# Mutations in a minibinder against a tetratricopeptide repeat protein

The target was a tetratricopeptide repeat protein from Gammaproteobacteria.

Target sequence: MEDLSVVDRELSDAIVNVVESGNRFESAGNGIESLSMYREAWSLLPEPKKNWDLAHWIASCFATSYFAAKQYDEAKSWSVIAMDTKPPRETSSVVVFASACYELGETQLAFEHFDKVFKFGKKRAFEGFDSKYLNFYLDHLKG

Starting binder sequence: SEERQLREAAASFYAFRFNEVLGYLAASGALDDDQVKAYRDRFQSIANNLINGLDDNAEAKLKALIQFVQDQ

All structures and outcomes described here were computed predictions, and binding was never measured.

## Q5N

The first mutation shortened Q5, a residue in binder helix 1 that only grazed target N17 and R24. It was predicted to destabilize the complex severely, leaving the starting design as the incumbent. The mutant could not be placed reliably on the target, a result that such marginal contacts did not explain.

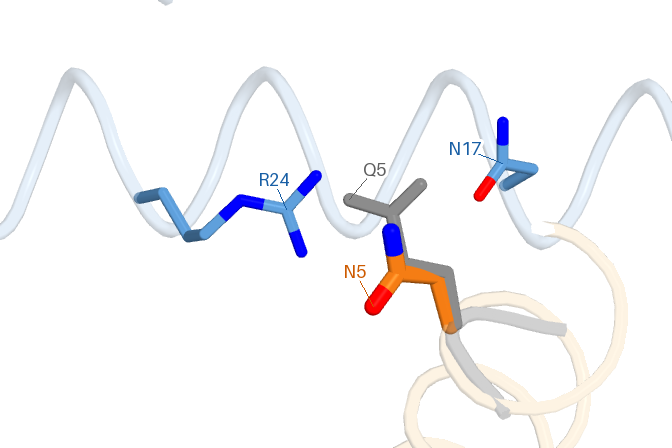
Q5N overlaid on the incumbent's pose, with the old side chain gray, the new one orange, and target N17 and R24 blue. In every panel, a dashed line is a polar contact in that particular model; a bond that most other predictions lack is treated as absent in the text.

## F13I

Binder F13, in helix 1, rested against target L54 and W57. Its replacement with isoleucine was computed to be highly unfavorable. No dependable binding mode emerged, suggesting that a branched aliphatic group could not substitute for a flat ring against these hydrophobic residues.

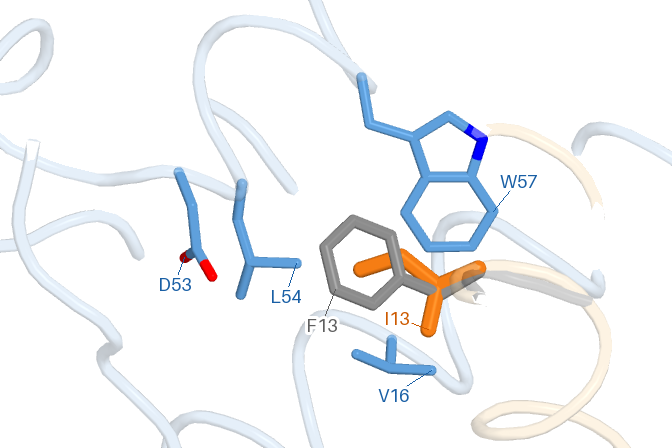
F13I overlaid on the incumbent's pose, near target D53, L54 and W57.

## L6V

Valine replaced binder L6, which lay against target D13 and N17 from helix 1. The mutation was expected to reduce affinity sharply. V6 retained only the D13 contact, probably because the shorter side chain could not span both residues.

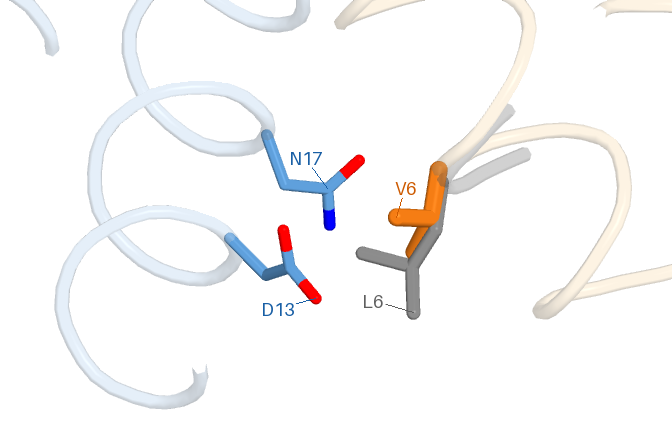
L6V beside target D13 and N17.

## S28M

Late in binder helix 1, S28 touched target F120. Methionine here was expected to hurt considerably. The binder adopted a different pose, in which M28 had no consistent partner. The original arrangement may have lacked room for a long side chain.

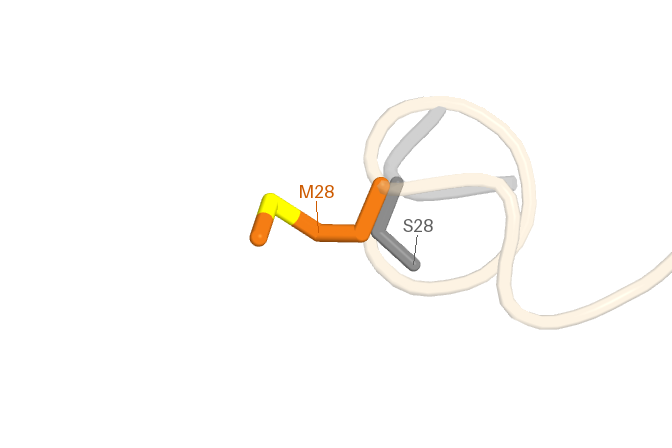
S28M with the incumbent overlaid on the mutant's pose and no target residue near enough to draw.

## A9T

Binder A9, which sat against target V16 and E20 in helix 1 of the binder, became threonine. This was predicted to destabilize the complex greatly. The mutant's placement was uncertain, perhaps because a β-branched residue crowded a close approach; threonine also favors helices less than alanine does.

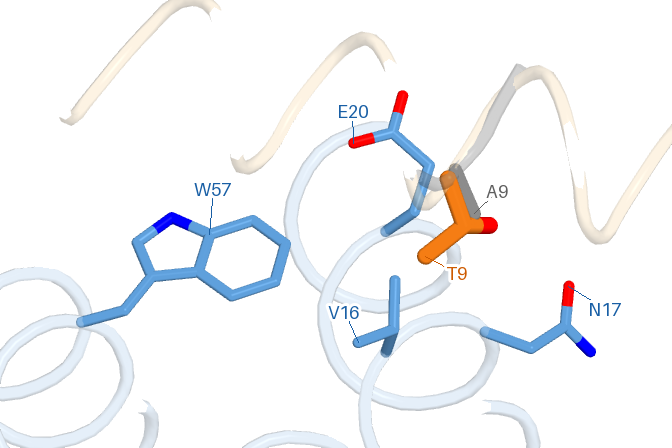
A9T overlaid on the incumbent's pose, among target V16, N17, E20 and W57.

## F13V

Valine was tried in place of binder F13, the ring contacting target L54 and W57. A large reduction in affinity was expected. As with isoleucine, no reliable complex was obtained, reinforcing the inference that hydrophobicity alone was insufficient here.

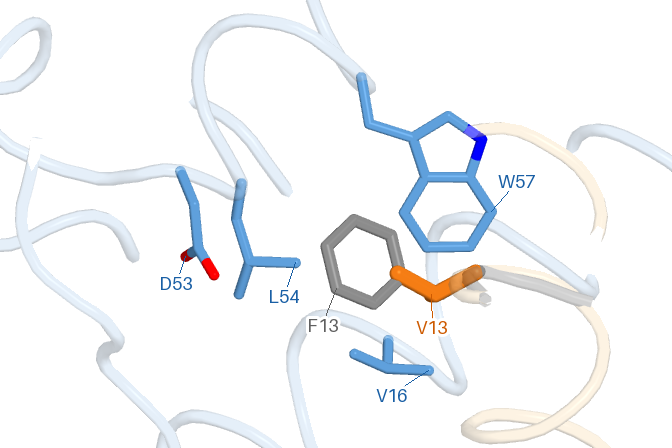
F13V overlaid on the incumbent's pose, near target D53, L54 and W57.

## L6Y

Binder L6, the neighbor of target D13 and N17, was changed to tyrosine. The mutation was predicted to stabilize the complex, and this mutant became the incumbent.

Y6 lay against target D13 and hydrogen-bonded to both D13 and R9. Elsewhere, binder E8 gained a salt bridge to target R24, while the backbone of binder A26 lost its hydrogen bond to target R124. Taken with valine, the result suggested that a larger side chain covered this surface better, although it did not separate the ring's contribution from the hydroxyl's.

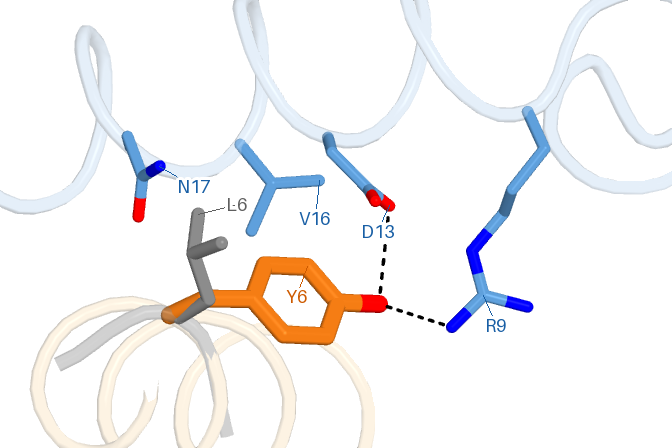
L6Y with target R9, D13, V16 and N17.

## E20M

Methionine replaced binder E20, a helix 1 residue that hydrogen-bonded to target H56 while touching the similarly charged target E90. The change was computed to be strongly unfavorable. The mutant had no well-defined position on the target. The polar link to H56 may have been worth more than any relief from charge repulsion.

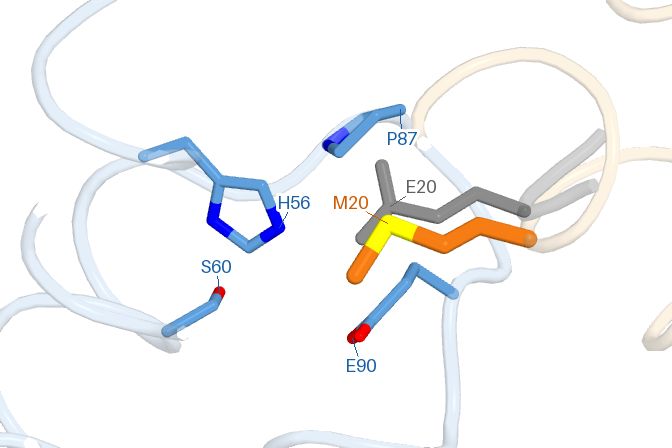
E20M with target H56, S60, P87 and E90.

## Y24W

In binder helix 1, Y24 leaned on target R89 and F120. Exchanging it for tryptophan was expected to hurt. W24 kept both partners and added target P87 and E90, and binder A9 reached target N17, but binder Y6 lost its hydrogen bonds. The bulkier ring possibly shifted the helix, so that wider contact did not mean a better fit.

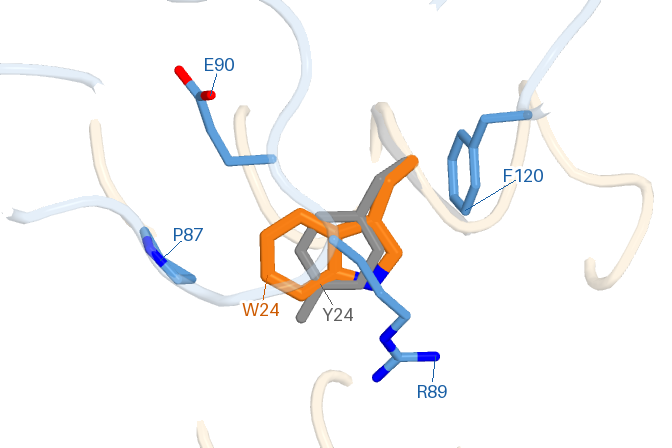
Y24W among target P87, R89, E90 and F120.

## A10Y

Tyrosine was introduced at binder A10, a helix 1 position in only faint contact with target V16. It was expected to enhance affinity and joined L6Y in the incumbent.

Y10 lay against target S5, R9, D13 and V16, with hydrogen bonds to R9, S12 and D13, including the D13 backbone. Binder Y24 also gained contact with target E90 and T91. Filling space that alanine had left open apparently outweighed two losses: the hydrogen bonds of binder Y6 and the salt bridge from binder R17 to target D53.

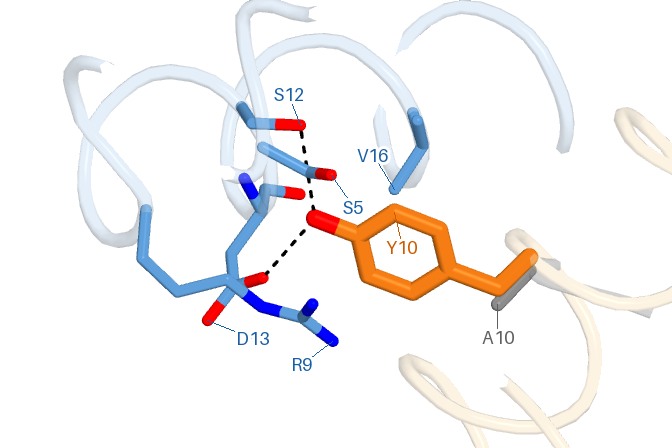
A10Y with target S5, R9, S12, D13 and V16.

## F16T

Binder F16, midway along helix 1, contacted target H56, W57 and S60. Mutation to threonine was predicted to destabilize the complex. T16 touched only W57. Binder R17 and E20 gained contact with target P87, but binder Y24 lost target E90 and T91, and binder S28 lost target F120. A small polar residue probably could not cover the ring's footprint.

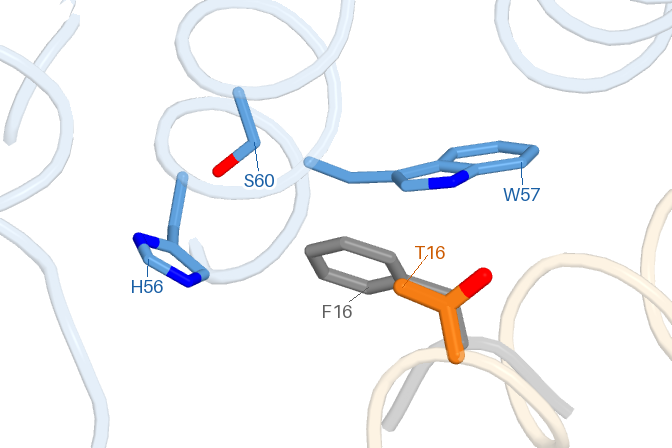
F16T beside target H56, W57 and S60.

## Y24Q

Glutamine replaced binder Y24, which now touched target R89, E90, T91 and F120. The mutation was computed to be roughly neutral and was not retained. Q24 stayed against R89 and hydrogen-bonded to its backbone and to T91, while binder residues 24 and 28 both lost target F120. Polar bonds seemed to compensate for the missing aromatic surface.

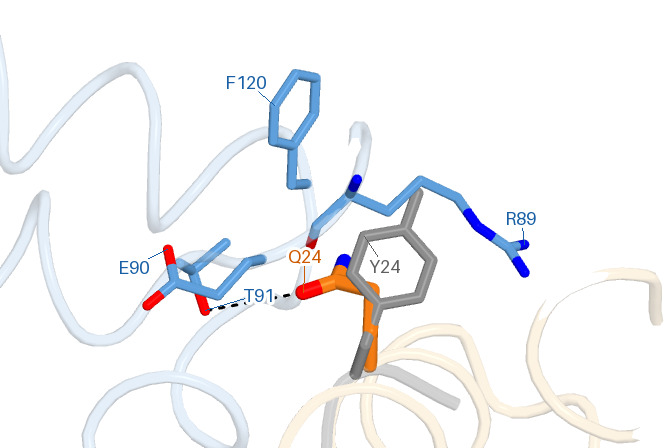
Y24Q among target R89, E90, T91 and F120.

## F13Y

This mutation added a hydroxyl to binder F13, then in contact with target D53, L54 and W57. Predicted affinity scarcely changed, so the incumbent stood. Y13 hydrogen-bonded to D53 and remained against L54 and W57, while binder V21 and L25 reached target R89. Preserving the ring appeared to matter more than adding a bond.

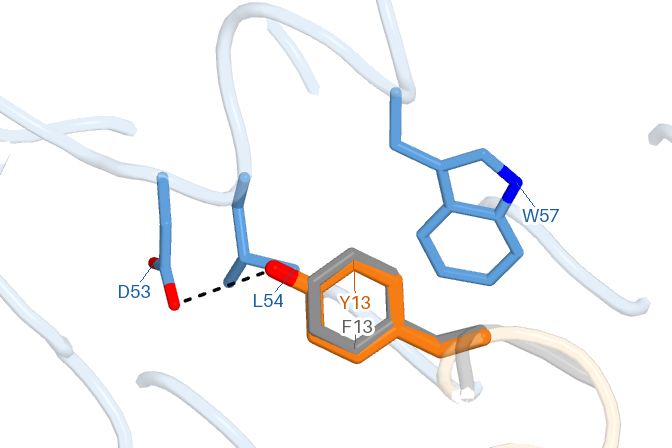
F13Y beside target D53, L54 and W57.

## F13E

Glutamate was next substituted for binder F13, opposite target D53, L54 and W57. It was expected to hurt badly. The prediction settled on no convincing arrangement, plausibly because the mutation both removed the ring and brought a negative charge near D53.

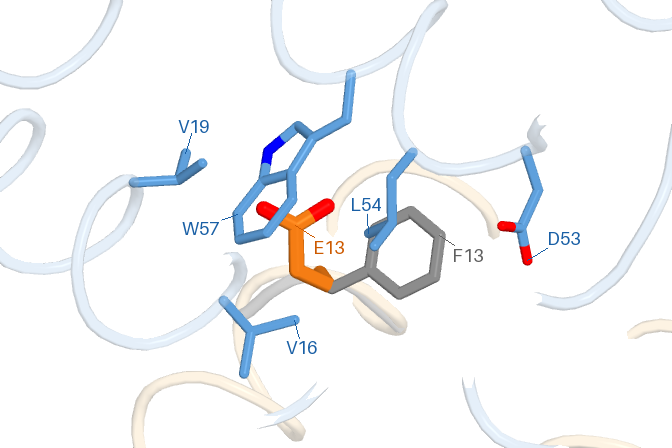
F13E overlaid on the incumbent's pose, near target V16, V19, D53, L54 and W57.

## F16L

Leucine took the place of binder F16 against target H56, W57 and S60. The computed effect was very unfavorable. L16 kept only W57, binder Y24 lost target E90 and T91, and binder A27 lost target A125. Although hydrophobic, leucine presumably lacked the broad, flat face that suited this patch.

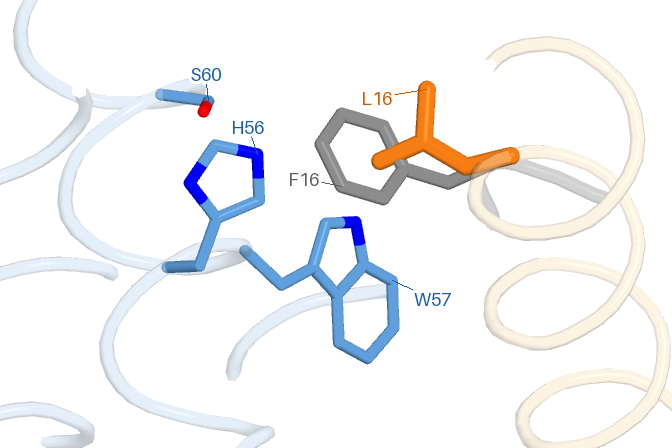
F16L beside target H56, W57 and S60.

## V69L

V69, in binder helix 3, had no persistent contact with the target. Changing it to leucine was predicted to stabilize the complex, and the mutation was carried forward with L6Y and A10Y.

L69 made a hydrogen bond to target R89 through its own backbone, so the side chain's role was probably indirect. Leucine favors helices more than valine does and may have steadied the end of helix 3.

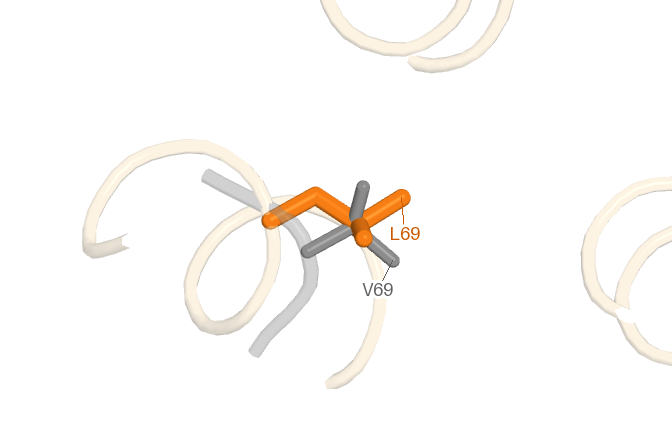
V69L, with no target residue near enough to draw.

## Y6F

Phenylalanine replaced binder Y6, which by now rested on target D13 and N17 without hydrogen bonds. Affinity was expected to stay about the same, and tyrosine was kept. F6 made the same contacts, implying that the ring mattered more than the hydroxyl, at least with binder Y10 present.

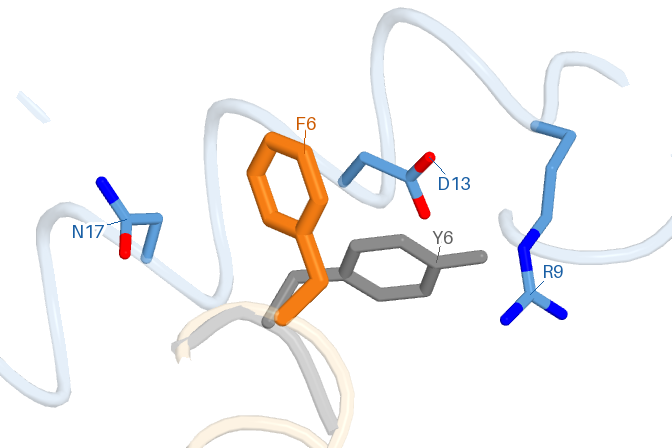
Y6F with target R9, D13 and N17.

## F16T in the V69L background

Threonine again replaced binder F16, which still touched target H56, W57 and S60. It was predicted to destabilize the complex severely. T16 contacted and hydrogen-bonded to W57, and binder R17 bonded to the backbone of target D53. These additions apparently could not replace the ring's contacts with H56 and S60.

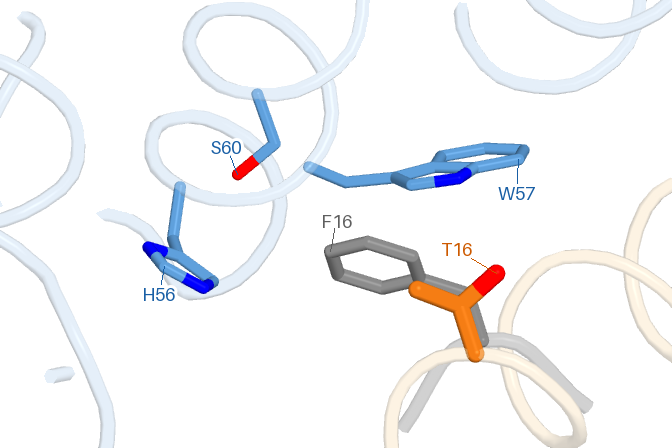
F16T in the V69L background, beside target H56, W57 and S60.

## Y10R

Binder Y10, which hydrogen-bonded to target R9, S12 and D13 and touched target V16, became arginine. The exchange was computed to be essentially neutral, leaving the incumbent in place. R10 preserved the S12 bond and V16 contact and formed a salt bridge with D13. Repulsion from nearby target R9 may have offset that attraction.

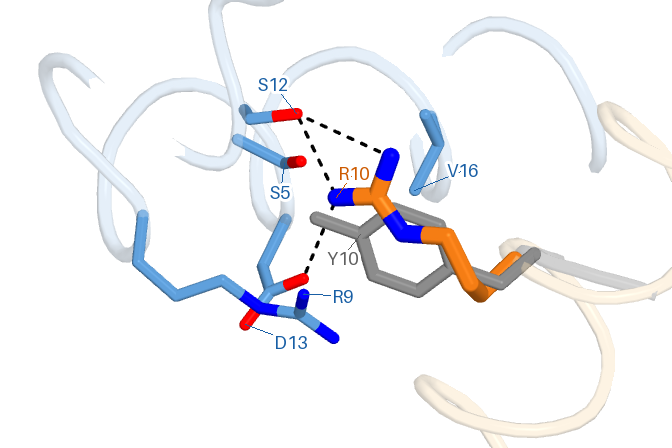
Y10R with target S5, R9, S12, D13 and V16.

## The design carrying L6Y, A10Y and V69L

The best design of the series combined these three mutations and was computed to be far more favorable than the starting binder, with a confidently predicted interface.

Final binder sequence: SEERQYREAYASFYAFRFNEVLGYLAASGALDDDQVKAYRDRFQSIANNLINGLDDNAEAKLKALIQFLQDQ

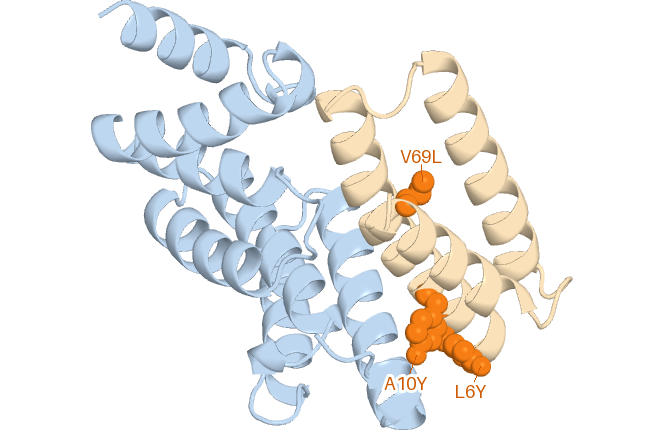
The final complex, with the target pale blue, the binder pale orange, and the side chains introduced by L6Y, A10Y and V69L as orange spheres.

## What the predictions favored

Binder helix 1 carried most of the interface. The predictions favored aromatic rings at binder position 13, facing target L54 and W57, and position 16, facing target H56, W57 and S60. Phenylalanine or tyrosine served at 13, and likewise at binder position 6, beside target D13 and N17. Binder position 10 preferred a long, hydrogen-bonding side chain, tyrosine or arginine, that reached target S12 and D13.

Glutamate was preferred to methionine at binder position 20, next to target H56, while position 24 accepted tyrosine or glutamine against target R89. In helix 3, leucine was favored over valine at 69. Binder D33, E59 and K63 formed salt bridges with target R124, R9 and D3, respectively, but their importance was not tested.

The predictions argued against aliphatic or acidic residues at binder position 13, leucine or threonine at 16, and shorter side chains at 5 and 6. Added bulk, though favored at 6 and 10, was disfavored in the forms tried at 9, 24 and 28.